Target, a DUF2501 domain-containing protein from Budviciaceae: MNLTKTTIALSLLLASAAYAAGESKGGSLAFLTSLIKGGTQAVAAKTMSNAAGVMEYCVKRKLVEATDPENLKNKLKDKLGLSDPKASKQKEYQEYMDGLKGVITLHNNKTLDLNSLGNSALAEKVKSKACDVALSQGINYISK

Starting design, a 93-residue minibinder: NHNDEELSMGELMDKVDKILKKILQTDSVEEAIDFIKEQVSDKNIYNMGMVLMFLIAFAQNGEYSKKQRRRIKSVAIELAKVVAANKAKAAAQ

In silico complex, binder last:
């Protein structure tokens, strides 16, 4: 191992981490780790009620393609008890409403607001990945 | 002090998208650094730090080739030197 090259690179990375401490509000680190992994679990909604709302947001915005999306939405809301607001628990209904607004509560309890990402190609890729995850969560939940 | 505001996430992602494309289009680390300074101002340590965080993440993304990741890493290392120098200057003031 070349100690000189490793020491210089590590020192620069550690110094840069201290300066990146001015994090944006919300769940920006969670979306960053999703990019790092090239995968999807870092952007998965913590709850199915939130995922259901996110999926509906995604379908309305045409950010995801789904077979028979209205049927999927209705089945998901029925199974989650969200079809009757009087019967819904307040917390679960709020999670669903947050998702409808494009706000994902992630497993690290940070949020990712899809509306805040802008319209760059990078932002579109992140939105598309988040929407694919929400659809997958919905499909898997119904299949149980 | 016109550009000292923290960029919104959408503005930041727009800038990062352009920066990444520039890094992959050029063999010149110096050109890439100059472009980054133009996009987010070299006087804004916060925005430069956020760009650096994205570049470090991209350098670890397996969807890019090994050559592409090495190029991104080379730019990230040089950007980290710029951020460190600017922090030292700000601390001396």
């Amino acid at each position: 191992m070349n100690l000189t090259k490793t020491t210089i690179a590590l020192s620069l990375l550690l110094a840069s981490a201290a300066y990146a401490a001015g994090e944006s509000k919300g769940g920006s680190l969670a979306f960053l780790t999703s990019l790092i992994k090239g995968g999807t679990q870092a952007v998965a909604a913590k709850t199915m009620s939130n995922a259901a709302g996110v999926m509906e947001y995604c379908v309305k915005r045409k950010l995801v393609e789904a077979t028979d999306p209205e049927n999927l939405k209705n089945k998901l809301k029925d199974k989650l008890g969200l079809s009757d607001p009087k019967a819904s628990k307040q917390k679960e209904y709020q999670e669903y409403m947050d998702g409808l607004k494009g706000v994902i509560t992630l497993h690290n309890n940070k949020t990712l607001d899809l509306n805040s990402l802008g319209n760059s190609a990078l932002a579109e890729k992140v939105k598309s990945k988040a929407c694919d995850v929400a659809l997958s969560q919905g499909i898997n939940y119904i299949s149980k | 002090n016109h550009n000292d505001e923290e960029l919104s996430m959408g503005e930041l992602m727009d800038k990062v998208d352009k920066i990444l494309k520039k890094i992959l289009q050029t063999d010149s680390v110096e050109e890439a650094i100059d472009f980054i300074k133009e996009q987010v101002s070299d006087k804004n340590i916060y925005n430069m730090g956020m760009v650096l965080m994205f570049l470090i993440a991209f350098a670890q993304n397996g969807e890019y080739s090994k050559k592409q990741r090495r190029r991104i890493k080379s730019v990230a290392i040089e950007l980290a030197k710029v951020v460190a120098a600017n922090k030292a200057k700000a601390a001396a003031q």

The site was a largely helical, hydrophobic surface formed by the target's N-terminal region and its stretch from Ser116 to Lys129. The binder's first helix lay against target Leu122 and its neighbors, and its third helix met target Leu13, Leu29 and Ile36. Every structure and outcome here was computed, and nothing was measured in a lab.

The first trial swapped methionine 53 to isoleucine and asparagine 61 to aspartate, giving a poorer predicted binder. Met53, in the third helix, had rested on target Leu29, while Asn61, in the following loop, grazed target Ile36. The variant could not be placed reliably, and either swap could have been responsible.

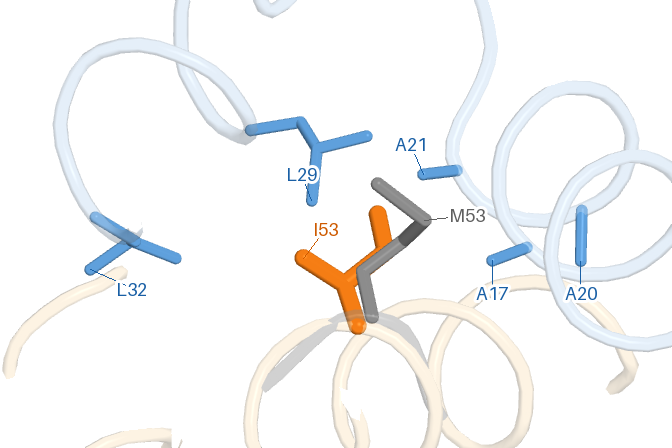
Methionine 53 to isoleucine near target Leu29 and Leu32, with the old side chain gray, the new one orange and target residues blue. These views use one predicted model apiece and draw its polar contacts as dashes; the discussion ignores those that don't recur across predictions.

Swapping methionine 53 to glutamate was expected to enhance affinity greatly. Glu53 still lay against target Leu29, presumably through the nonpolar stem of its side chain, and binder Tyr46 gained contact with target Ser24. No salt bridge appeared, so the contacts did not explain the size of the gain. This design became the current lead.

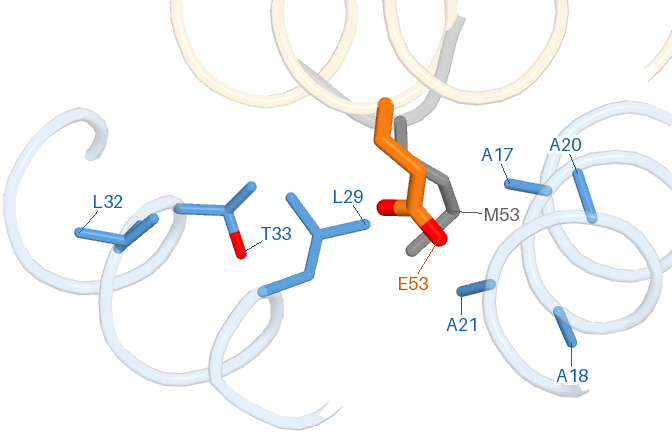
Methionine 53 to glutamate among target Ala17, Ala21 and Leu29.

With aspartate 17 changed to valine, predicted affinity was far lower. Asp17, in the first helix, had sat against target Leu122, and the variant had no dependable pose. In the starting design Asp17 had also hydrogen-bonded to that leucine's backbone. Valine's side chain cannot do this, which may have mattered more than its hydrophobicity.

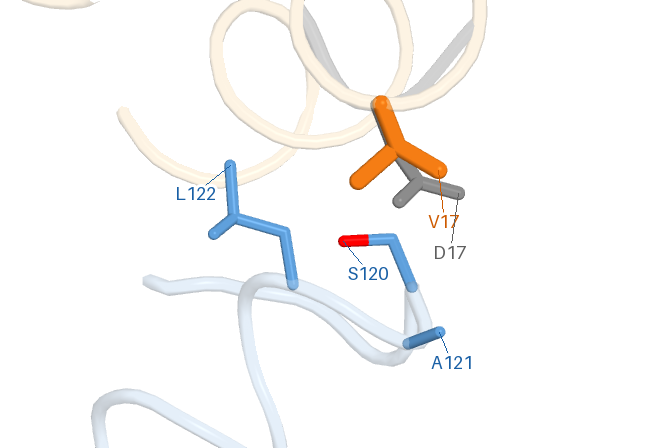
Aspartate 17 to valine, overlaid on the earlier pose beside target Ser120 and Leu122.

Lysine 87 to methionine was predicted to bind much more weakly. This fourth-helix lysine had met target Tyr19 in the starting design but had no consistent contact in the current lead. The variant's placement was uncertain, and the contacts offered no reason for the drop.

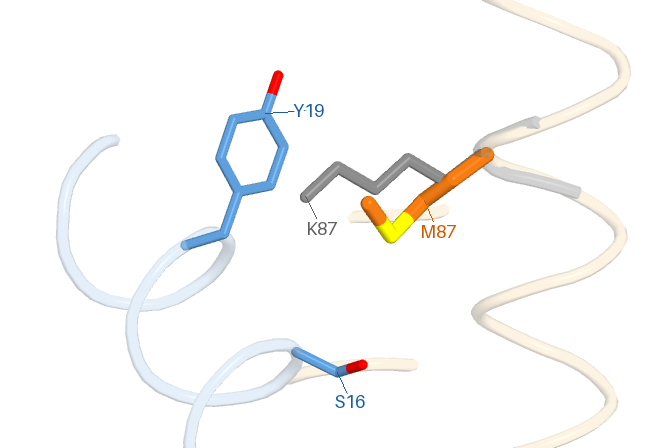
Lysine 87 to methionine, overlaid on the earlier pose near target Ser16 and Tyr19.

The next trial combined glutamate 53 to arginine with alanine 57 to glutamate, and was expected to hurt badly. Glu53 had touched target Leu29, and Ala57 had nestled against target Thr33 and Ile36. No reliable complex emerged. Reversing one charge or crowding another into the alanine's space could each have been the cause.

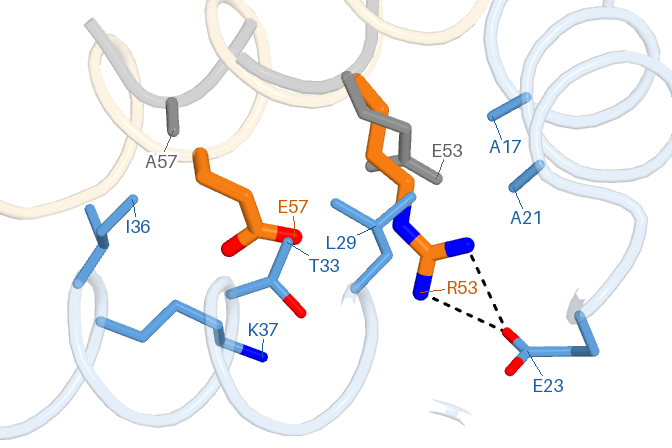
Glutamate 53 to arginine and alanine 57 to glutamate near target Leu29, Thr33 and Ile36.

Changing asparagine 61 to phenylalanine made a far poorer predicted binder. In the current lead, Asn61 hydrogen-bonded to the backbone of target Ile36. Phenylalanine has no polar group to offer and needs more room, which may explain why the variant found no convincing pose.

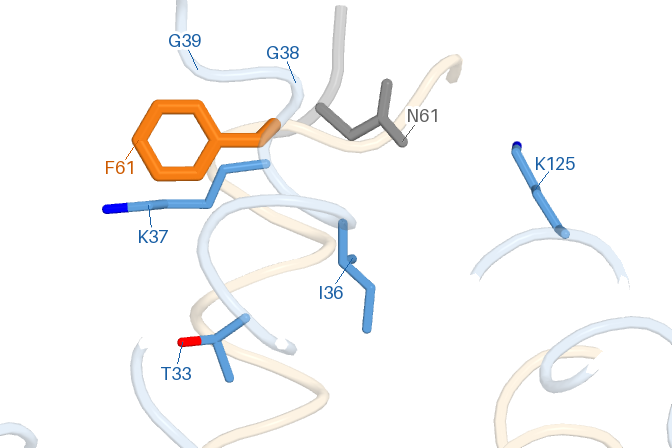
Asparagine 61 to phenylalanine, overlaid on the earlier pose near target Ile36 and Lys37.

Tyrosine 46 to lysine, together with asparagine 61 to serine, was predicted to bind more tightly. The small, polar Ser61 preserved the hydrogen bond to target Ile36's backbone. In the third helix, Lys46 gave up the tyrosine's hydrogen bond to target Ser24 and only brushed that area. Binder Glu6 now reached target Ser24 and formed a salt bridge with Lys25, and binder Ile45 met target Ala20, although binder Met13 left target Leu117. Neither swap could be credited alone, and both joined Glu53 in the current lead.

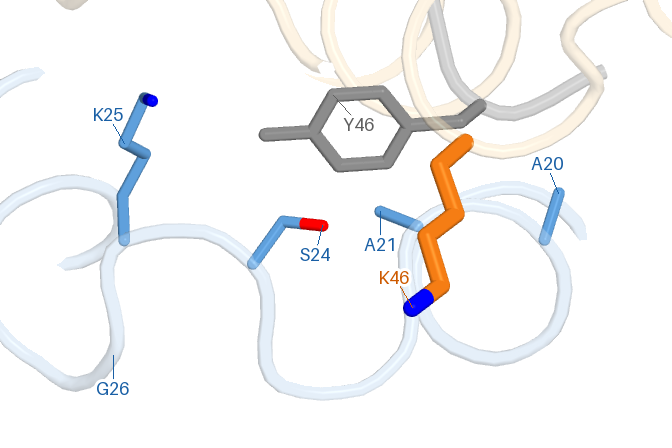
Tyrosine 46 to lysine near target Ala20, Ala21 and Ser24.

Isoleucine 33 to leucine left predicted affinity about the same. Neither side chain engaged the target from this second-helix position, and the swap was not kept.

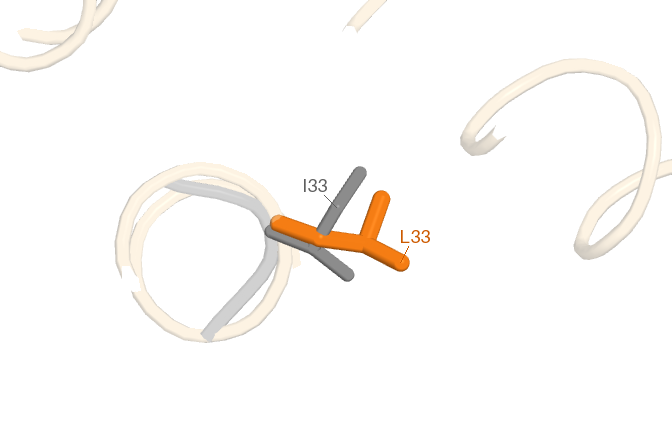
Isoleucine 33 to leucine, with no target residue close enough to draw.

Swapping alanine 57 to isoleucine and glutamate 63 to isoleucine was expected to reduce affinity sharply. Ile57 still touched target Thr33 and Ile36. In the loop, Ile63 leaned on target Lys125 but could not replace the glutamate's salt bridges to Lys125 and Lys129. Binder Met50 also lost target Ser24 and Leu29. Lost charge pairing, extra bulk at 57, or both probably accounted for the result.

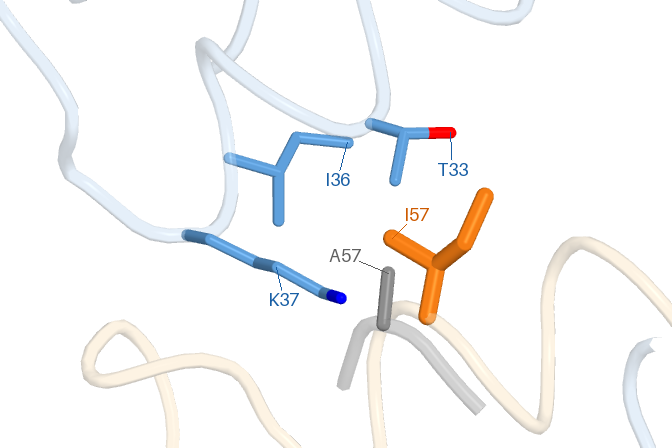
Alanine 57 to isoleucine beside target Thr33, Ile36 and Lys37.

Predicted affinity was lower with glutamate 6 to arginine and leucine 12 to threonine. Arg6, in the loop before the first helix, lost the glutamate's contact with target Ser24 and its salt bridge to Lys25. Thr12 lost the leucine's faint contact with target Leu29. A positive charge near target Lys25 may have been unfavorable, but its effect was not isolated.

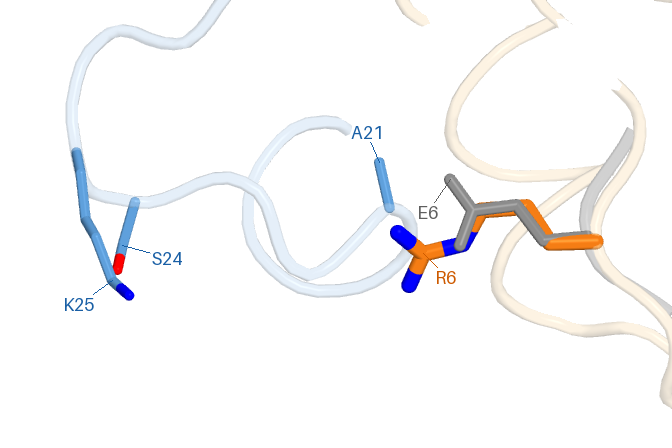
Glutamate 6 to arginine near target Ser24 and Lys25.

Asparagine 3 to leucine made no appreciable predicted difference. This position near the binder's N-terminus had no lasting target contact before or after, so the leucine apparently found nothing to cover.

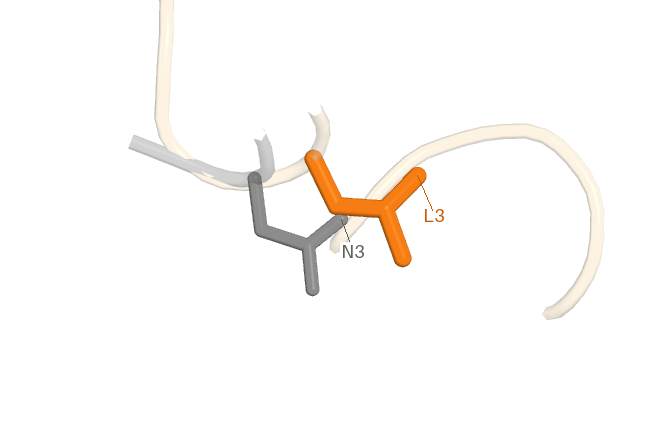
Asparagine 3 to leucine, with no target residue in drawing range.

Methionine 50 to glutamate was expected neither to help nor to hurt. Met50, in the third helix, had lain across target Ser24, Lys25 and Leu29. Glu50 stayed against Leu29, hydrogen-bonded to Ser24 and formed a salt bridge with Lys25. Binder Glu6 lost target Ser24, and binder Phe54 lost target Thr33, so gains and losses may have canceled. Met50 was retained.

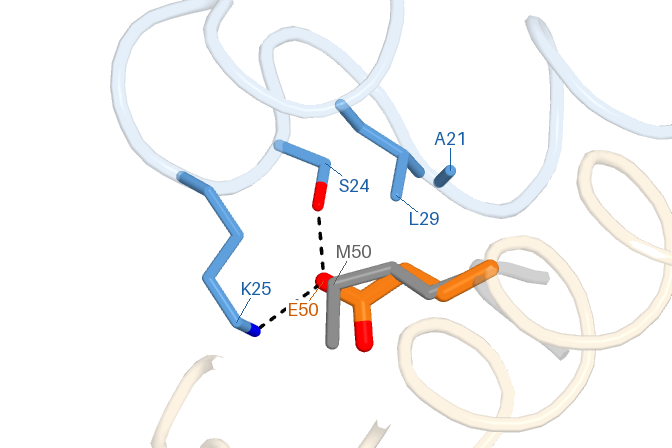
Methionine 50 to glutamate beside target Ser24, Lys25 and Leu29.

Pairing methionine 50 to glutamate with lysine 87 to methionine also left predicted affinity level. Glu50 made the same polar contacts, while Met87 kept the lysine's contact with target Tyr19 and added Ala20. The earlier penalty for Met87 therefore seemed to depend on the surrounding design.

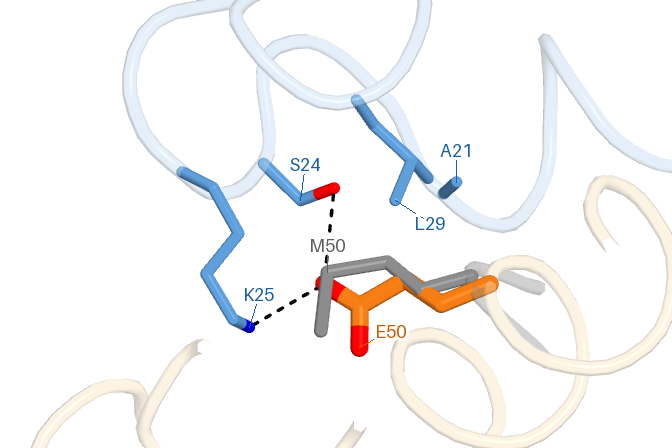
Methionine 50 to glutamate in the Met87 variant, near target Ser24, Lys25 and Leu29.

Glutamate 30 to lysine with methionine 50 to glutamate gave a comparable predicted binder. Position 30, in the second helix, stayed clear of the target with either charge. Glu50 again paired with target Lys25 to no net benefit.

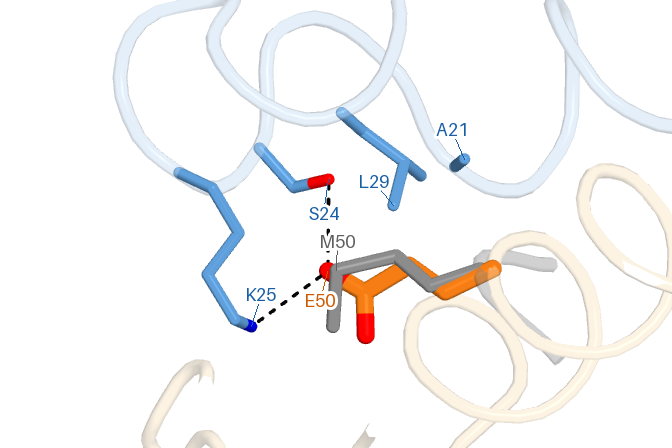
Methionine 50 to glutamate in the Lys30 variant, near target Ser24, Lys25 and Leu29.

Glutamine 68 to glutamate had essentially no predicted effect. Neither residue made regular contact from this fourth-helix position, so the added charge seemingly had no partner on the target.

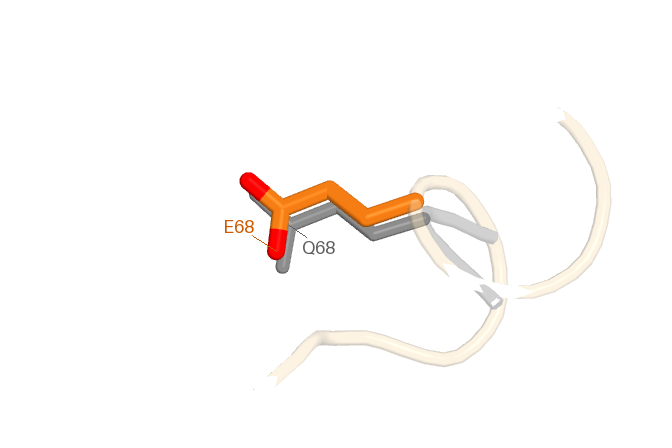
Glutamine 68 to glutamate, with no target residue near enough to show.

With aspartate 14 to asparagine and lysine 87 to glutamate, expected affinity held steady. Asn14, in the first helix, skimmed target Ser120 as the aspartate had. Glu87 rested on target Tyr19 like the lysine before it, suggesting that this contact did not need a particular charge.

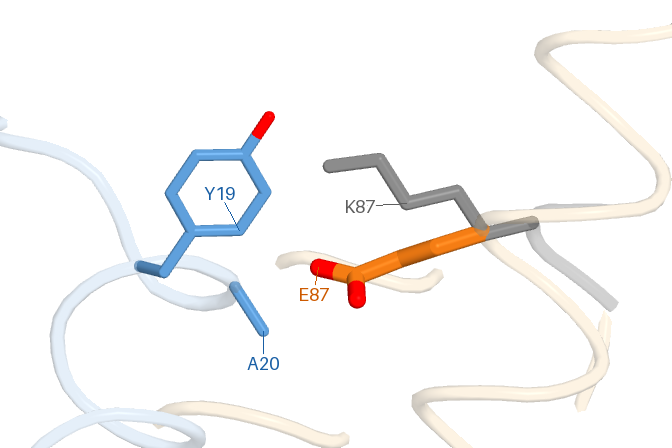
Lysine 87 to glutamate beside target Tyr19 and Ala20.

Glutamate 53 to aspartate plus valine 83 to isoleucine was predicted to bind about as well as the current lead. The shorter Asp53 kept target Leu29 but no longer reached Ala17. Ile83, in the fourth helix, lost the valine's slight contact with target Ala20. Either acidic residue appeared acceptable at 53.

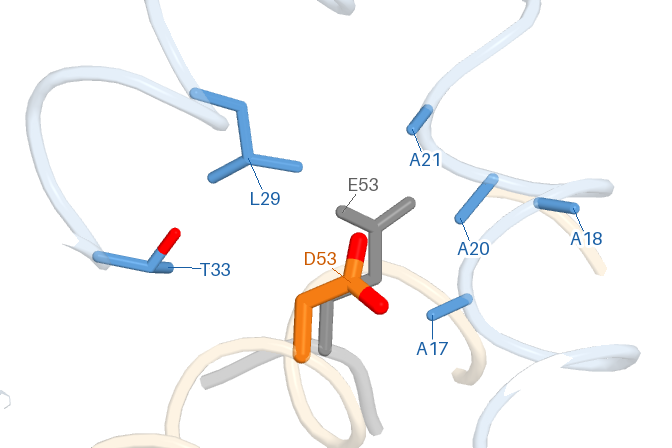
Glutamate 53 to aspartate near target Ala17 and Leu29.

Swapping glutamate 6 to aspartate and glutamate 63 to aspartate left predicted affinity essentially unchanged. Asp63 maintained the salt bridges to target Lys125 and Lys129, and binder Tyr64 gained a hydrogen bond to Lys125. Asp6 lost target Ser24 and Lys25, so that salt bridge appeared dispensable, at least in this pairing.

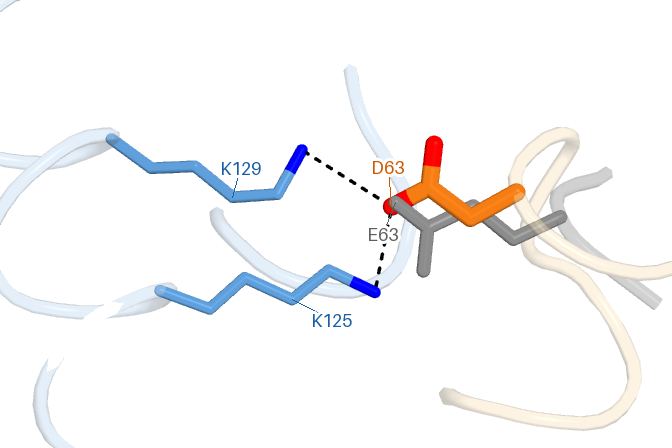
Glutamate 63 to aspartate beside target Lys125 and Lys129.

The best design overall carried methionine 53 to glutamate, tyrosine 46 to lysine and asparagine 61 to serine. It was a far better predicted binder than the start, with a confidently modelled interface.

Final design: NHNDEELSMGELMDKVDKILKKILQTDSVEEAIDFIKEQVSDKNIKNMGMVLEFLIAFAQSGEYSKKQRRRIKSVAIELAKVVAANKAKAAAQ

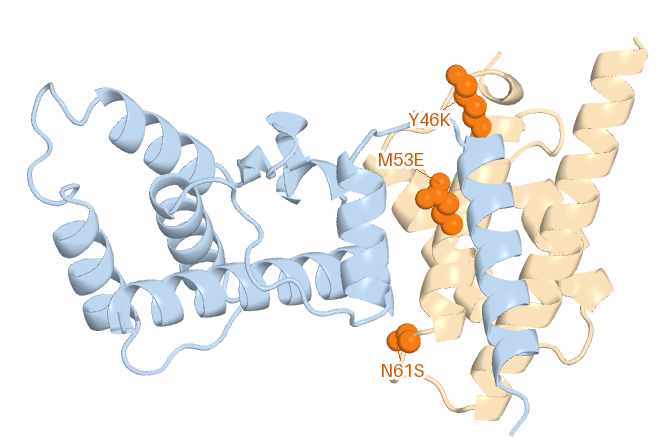
The final complex, with the target pale blue, the binder pale orange and the side chains changed from the start as orange spheres.

The predictions favored a hydrophobic interface supported by well-placed acidic and polar residues. Binder Met13, Val16 and Phe58 covered target Leu122, while binder Phe54 met target Leu29 and Ile36, and binder Leu52, Ile56 and Ile77 lined the target's N-terminal helix. These positions were never varied, so their importance was inferred from contacts alone.

The clearest predicted gain came from glutamate at binder position 53, against target Leu29, where aspartate also seemed to serve. The models further favored aspartate at 17, by target Leu122's backbone, and serine or asparagine at 61, able to hydrogen-bond to target Ile36's backbone. Paired swaps pointed less firmly to alanine at 57 and an acidic residue at 63, facing target Lys125 and Lys129. Lys46 was supported only in combination with Ser61, and binder positions 50 and 87 were tolerant in the final design.

The predictions argued against valine at 17 and phenylalanine at 61. With less certainty, they also argued against bulk at 57, arginine at 6 or 53, and removing the charge at 63. Neither an extra salt bridge from position 50 nor swaps away from the interface raised predicted affinity.